# Shaping a minibinder against thioredoxin

The surface this binder covers on thioredoxin from Candidatus Legionella polyplacis is a patch of loops and short helical stretches, where an exposed tryptophan, a methionine and several aliphatic side chains lie between an aspartate and a lysine. The 83-residue minibinder meets it with its first two helices. All structures and effects here come from computation, not experiment.

Target: MYIKTLDDKNFDNELMNSNGFFLIDFWADWCNPCMALLPILEELSVEYKGVILFGKINVDINLDIPKRYNVMSIPTLILFKDGVLVDRKIGSVSKLDILNFIDLNR

Starting binder: NEFEKELKEFYKAFKKHALKYTGNPEKADEMAYQAMLKVESPETMLEAAVKVLKKGLGIDDEEARKIAEEILKDFKERLKENQ

Structure prediction before any mutation:
């Protein structure tokens, strides 16, 4: 498992140091679709090791970063390239949907 | 989309009412944002509001439901005005 735990304090440094693609999952424990998504992201983080960075941020205890990126519902995946937001995917998604989301933006 | 528009109006209604009870714009905004994030569909808005009101105001379920119903009434009126 190679998913970085992000918070309001470390987000900017981790994003700035990411160099390349960084896929970030906005989630919370009470969100059942989010909990179904996490093991899929864990699997992909192994498959894409050294190619795409993966991160997650718990919106229940971190409010600044979710508000900055206008996250209005969860789960939300945001893809960054070299620190710049390039696309987002909102809602419950399959592994295939995530693969397509990644591939379309590469 | 229509659900995103509903979330925005719910957030506004929640924030307005939370401000009346907290007297604190920053806390009211935090509560409104948390409530919006907990909404899974239009039918879950009441329970999302109740959960956040109980925690944010330190009140019981019955009192939180009264306030949540005020918020939903305002929310529904806001939707009609924006049609």
């Amino acid at each position: 498992m190679y998913i970085k735990t992000l918070d309001d304090k470390n987000f900017d440094n981790e994003l700035m140091n990411s160099n390349g693609f960084f896929l970030i999952d906005f989630w919370a424990d009470w969100c059942n679709p989010c909990m179904a998504l996490l093991p899929i992201l864990e699997e992909l983080s192994v498959e894409y090791k050294g190619v795409i960075l993966f991160g997650k941020i718990n919106v229940d205890i971190n409010l600044d970063i979710p508000k900055r990126y206008n996250v209005m519902s969860i789960p939300t995946l945001i893809l960054f390239k070299d620190g710049v937001l390039v696309d987002r995917k909102i809602g419950s998604v399959s592994k295939l949907d995530i693969l397509n989301f990644i591939d379309l933006n590469r | 989309n229509e659900f995103e528009k509903e979330l925005k109006e719910f957030y506004k209604a929640f924030k307005k009412h939370a401000l009346k009870y907290t007297g604190n714009p920053e806390k009211a905004d935090e509560m409104a944002y948390q409530a919006m994030l907990k909404v899974e569909s239009p039918e879950t808005m009441l329970e999302a509001a109740v959960k956040v009101l109980k925690k944010g105001l330190g009140i019981d379920d019955e009192e939180a439901r009264k306030i949540a119903e005020e918020i939903l009434k305002d929310f529904k009126e806001r939707l009609k005005e924006n049609q």

Each design is compared with the parent sequence, the best one so far. Residues belong to the binder unless marked as the target's.

## Helix 2 and the tryptophan edge

What does L37F/E40D do, when Leu37 rests on the target's Val59, Val71 and Met72, and Glu40 grazes target Trp30? It is predicted to be severely damaging. No reliable binding mode emerges, perhaps because phenylalanine is too bulky for leucine's seat, though Asp40 may contribute.

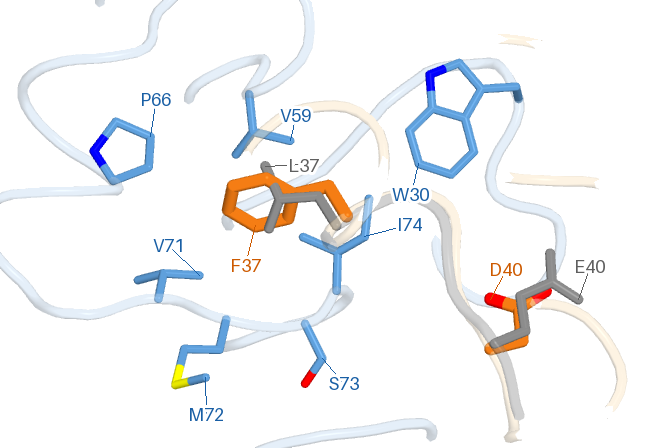
L37F/E40D near target Trp30, Val59, Val71 and Met72, with old side chains gray, new ones orange and target residues blue. In every panel, a dashed line is a polar contact in that particular model; the text goes by what most predictions agree on, which may be fewer bonds.

How does E30V/K38M fare? Glu30 lies against target Leu63, while Lys38 lies on target Trp30 and forms a salt bridge with target Asp60. The pair is predicted to be tolerated but brings no gain, so the parent stays. Both nonpolar contacts survive, suggesting that the salt bridge is dispensable.

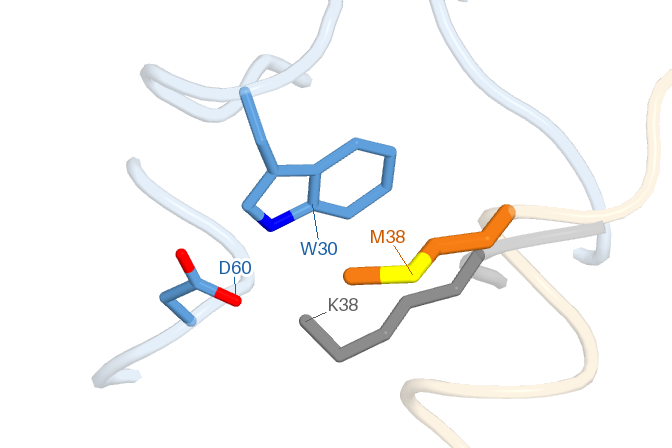
K38M beside target Trp30 and Asp60.

What about K38R/K54E, which changes that same lysine and one on helix 3 with no lasting target contact? It comes out ahead in the prediction and becomes the parent sequence. Arg38 stays on target Trp30 without the salt bridge, and Leu37 adds target Ser73. Arginine's flat, charged end may suit the indole ring, although Glu54 could also help.

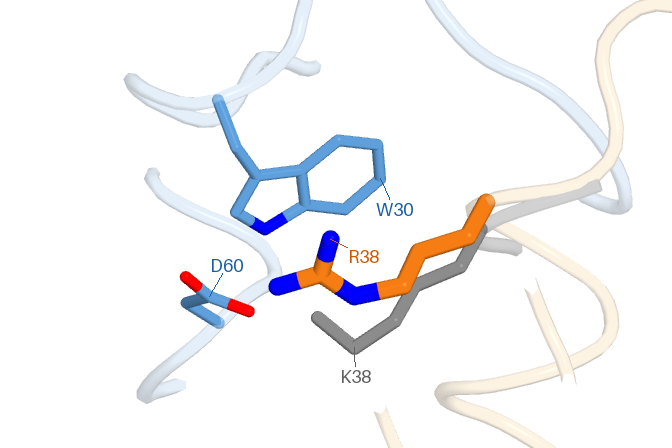
K38R beside target Trp30 and Asp60.

Can L37N/R38F take over Leu37's largely hydrophobic seat and Arg38's place on target Trp30? The design is far less likely to bind, by the model, which cannot place it with confidence. Polar asparagine probably suits that seat poorly, and phenylalanine removes a flexible cation.

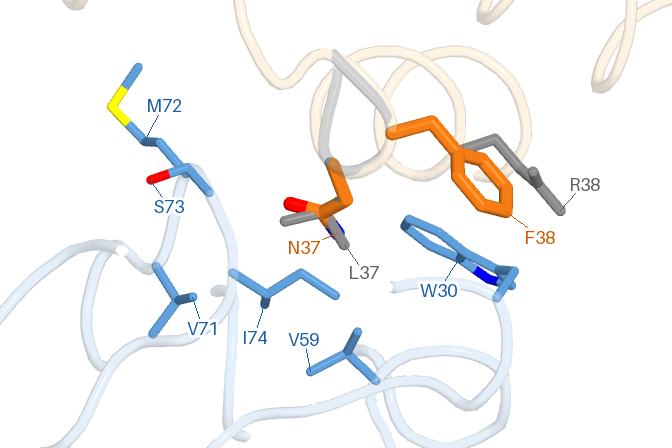
L37N/R38F laid onto the earlier design's pose, near target Trp30, Val59, Val71 and Met72.

And R38W/E40L, replacing the arginine on target Trp30 and a loop glutamate that brushes target Pro33? Predicted affinity falls sharply. Trp38 keeps the ring contact and hydrogen-bonds to target Asp60, and Leu40 reaches target Cys31. Leu37 loses target Ser73, but the contacts hardly explain so large a drop.

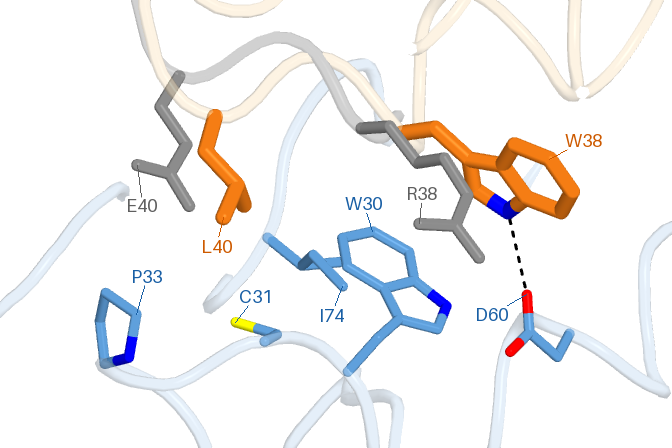
R38W/E40L near target Trp30, Cys31, Pro33 and Asp60.

## Around the target's Asp60

What follows from Q34R/D60S? Gln34 hydrogen-bonds to the backbone of target Val59 and leans on target Leu63, while the binder's own Asp60 has no stable contact. Predicted affinity rises, and both substitutions are carried forward. Arg34 keeps the leucine contact and engages target Asp60 through a salt bridge and a backbone hydrogen bond. This charge pairing is the likely benefit, though Ser60 is not tested separately.

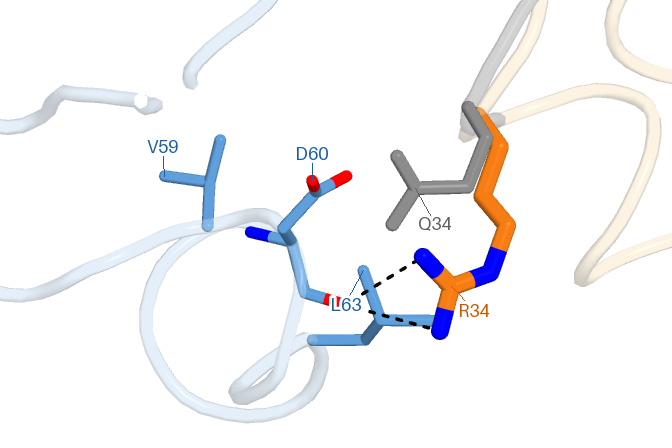
Q34R near target Val59, Asp60 and Leu63.

How does R34P/L37M/R38H compare, changing the residues on the target's Asp60, valine patch and Trp30 together? It comes out far behind in the prediction, with no dependable docking. Proline probably disrupts helix 2, so the other two substitutions are hard to judge.

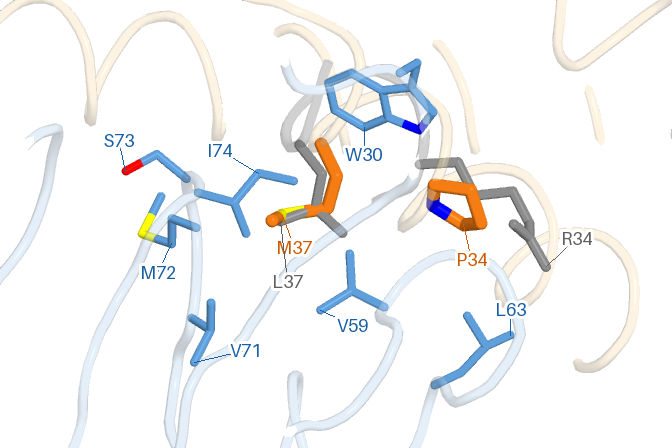
L37M and R34P near target Val59, Leu63, Val71 and Met72.

What happens with L7V/E30Q/R34D, whose original residues touch the target's Met72, Leu63 and Asp60, respectively? The design is predicted to be heavily damaging. Val7 loses its contact, Gln30 only skims the surface, and Asp34 sits close to target Asp60. Arg38 and Lys55 now pair with that aspartate, but apparently cannot offset the repulsion and lost packing.

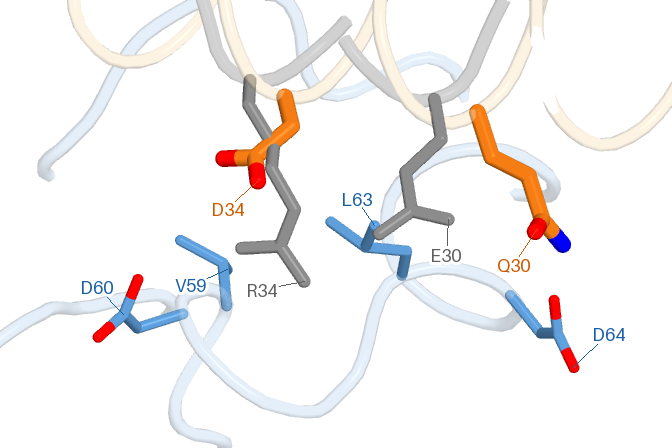
R34D and E30Q near target Asp60, Leu63 and Asp64.

## The methionine and tryptophan contacts

Where does L7Q/R38L land, with Leu7 on target Met72 and Arg38 on target Trp30? It is much less likely to bind, by the model. Both contacts persist, and Gln7 even hydrogen-bonds to the methionine's backbone, so the contacts leave the loss unexplained.

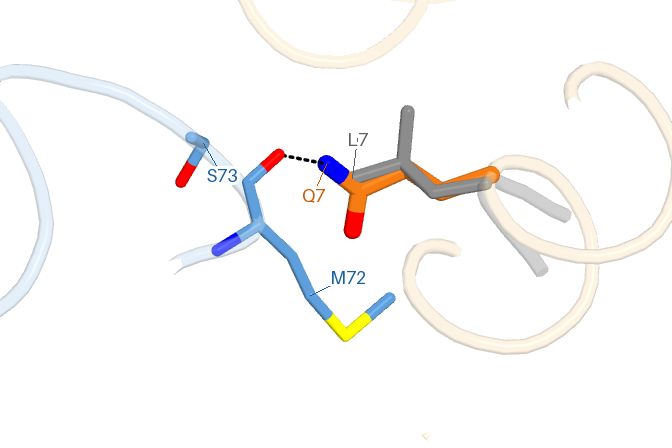
L7Q beside target Met72 and Ser73.

Is M36F/R38V any different, given that Met36 also presses on target Met72 and Arg38 covers target Trp30? Predicted affinity again falls steeply, and no credible complex forms. Phenylalanine may crowd the methionine, while short, branched valine is a weak helix former.

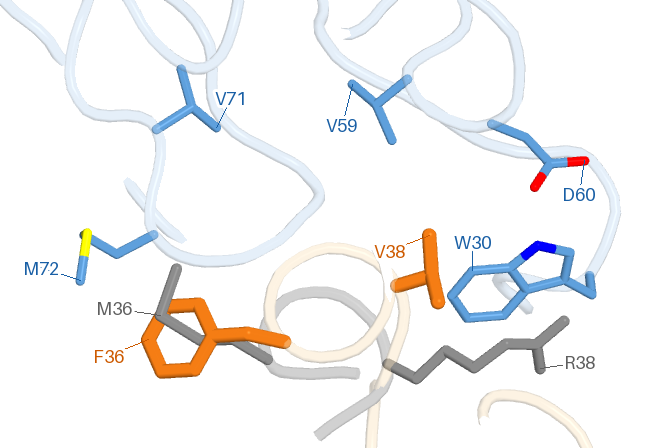
R38V and M36F near target Trp30, Val71 and Met72.

What of E4R/R38L, altering a glutamate at the fringe of target Met72 and the arginine on target Trp30? It finishes far behind in the prediction. Arg4 settles on the methionine and Leu38 still meets the ring. Two large losses now share R38L, which suggests that nonpolar contact alone is insufficient there.

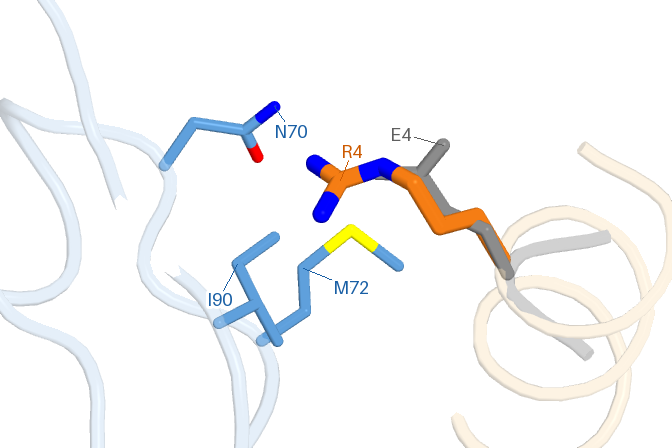
E4R near target Asn70, Met72 and Ile90.

## The rim and the Leu63–Lys67 helix

What does N1D/E30Y change, when Asn1 has no steady partner and Glu30 rests on target Leu63? Predicted affinity falls. Tyr30 keeps that contact and adds a hydrogen bond to target Asp64, so the contacts offer no clear cause.

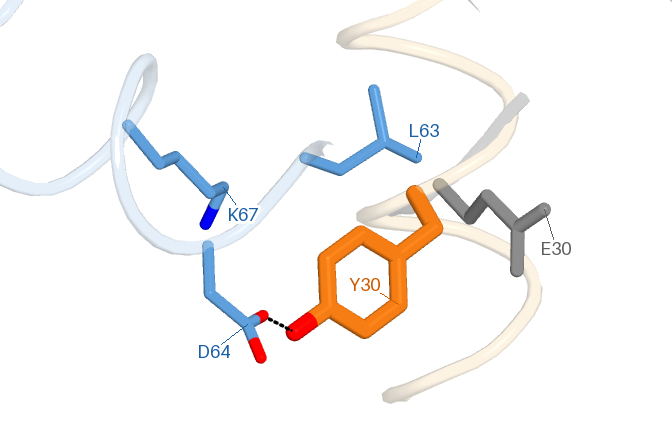
E30Y near target Leu63, Asp64 and Lys67.

How about N24D/D29E/E40Q? Asp29 forms a salt bridge with target Lys67, while Asn24 and Glu40, both in loops, lack lasting contacts in this parent. The combination is predicted to be advantageous and becomes the new parent sequence. Glu29 keeps the bridge, and Gln40 lightly touches the target's Trp30, Cys31, Pro33 and Ile74. A neutral amide may suit this nonpolar edge, but no substitution is isolated.

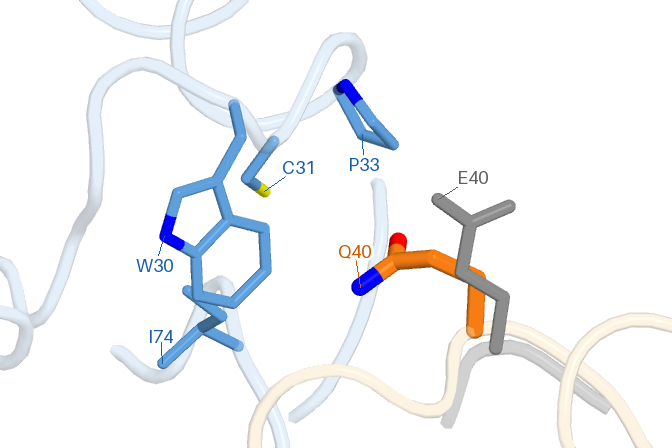
E40Q near target Trp30, Cys31, Pro33 and Ile74.

What is the effect of L7P/E30S/R34Y, at positions resting on the target's Met72, Leu63 and Asp60, respectively? It is predicted to be very damaging. Tyr34 hydrogen-bonds to the aspartate and Arg38 takes over the salt bridge, but Pro7 and Ser30 scarcely reach the target. Lost packing and a proline in helix 1 are plausible causes.

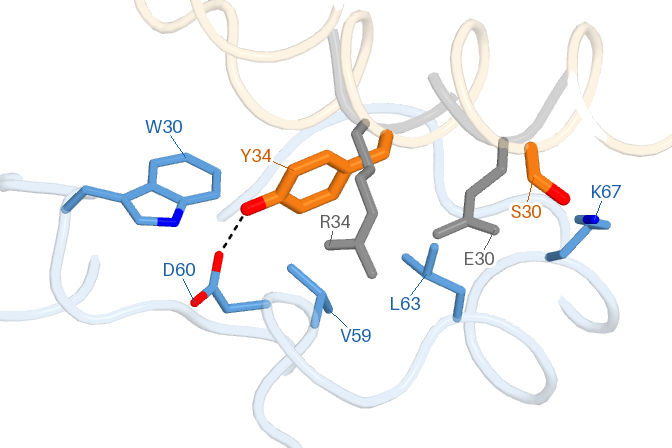
R34Y and E30S near target Asp60, Leu63 and Lys67.

What comes of K8I/H17I, where Lys8 lies along target Met72 and His17 makes no stable contact? The prediction is essentially unchanged, and the parent is retained. Ile8 still touches the methionine, suggesting that lysine's carbon chain matters more here than its charge.

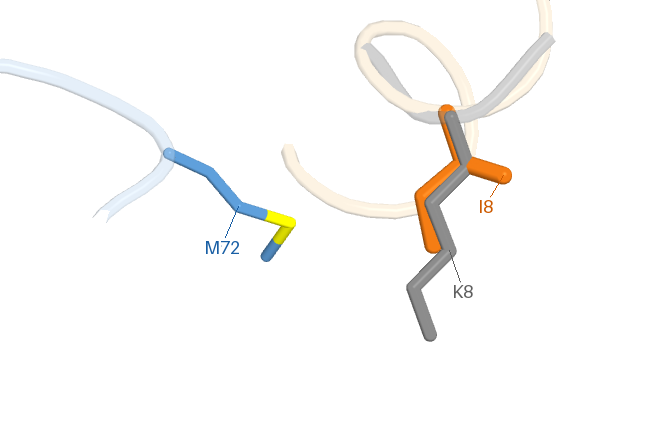
K8I beside target Met72.

And Y33H/Q40E? Gln40 skirts the target's Trp30 edge, while Tyr33 lies across target Leu63, Pro66 and Lys67 and hydrogen-bonds to the backbone of target Pro66, Lys67 and Val71. The design comes out far behind in the prediction. His33 loses the leucine contact and keeps only the Val71 hydrogen bond, probably because it is shorter. Restoring the charge at 40 may add to the cost.

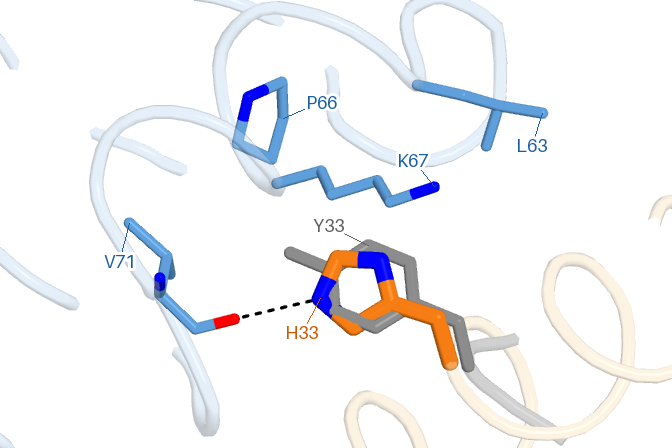
Y33H near target Leu63, Pro66, Lys67 and Val71.

## What the surface asks for

The best design carries N24D/D29E/Q34R/K38R/E40Q/K54E/D60S. It is predicted to bind far better than the start, with a confidently modelled interface.

Final binder: NEFEKELKEFYKAFKKHALKYTGDPEKAEEMAYRAMLRVQSPETMLEAAVKVLEKGLGISDEEARKIAEEILKDFKERLKENQ

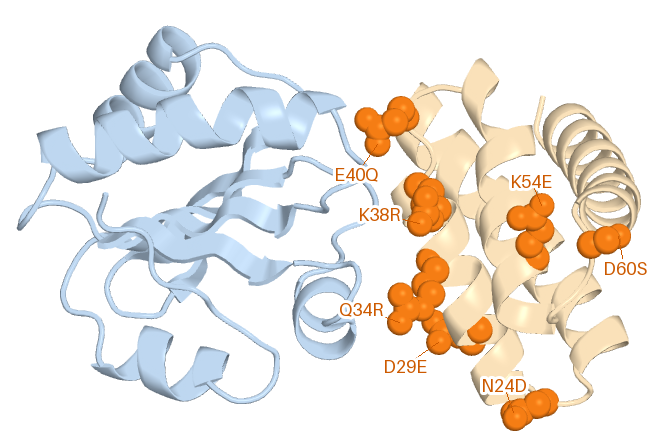
The final complex, with the target pale blue, the binder pale orange and side chains that differ from the start as orange spheres.

The predictions favor an interface carried by helix 2: an acid at 29 for target Lys67, Tyr33 for packing and backbone hydrogen bonds, Arg34 for target Asp60, and Leu37 on the target's Val59, Val71 and Met72. Position 38 does best with a long, flexible side chain on target Trp30, preferably arginine. Leu7 and Met36 supply nonpolar cover for target Met72, while positions 8 and 30 accept isoleucine and valine, respectively. Glutamine is the favored neighbor at 40.

The model disfavors designs with helical prolines, an acid facing target Asp60, replacements for Leu7, Tyr33 or Leu37, or aromatic or short, branched residues at 38. Because these substitutions always arrive in combination, their individual costs remain inferences.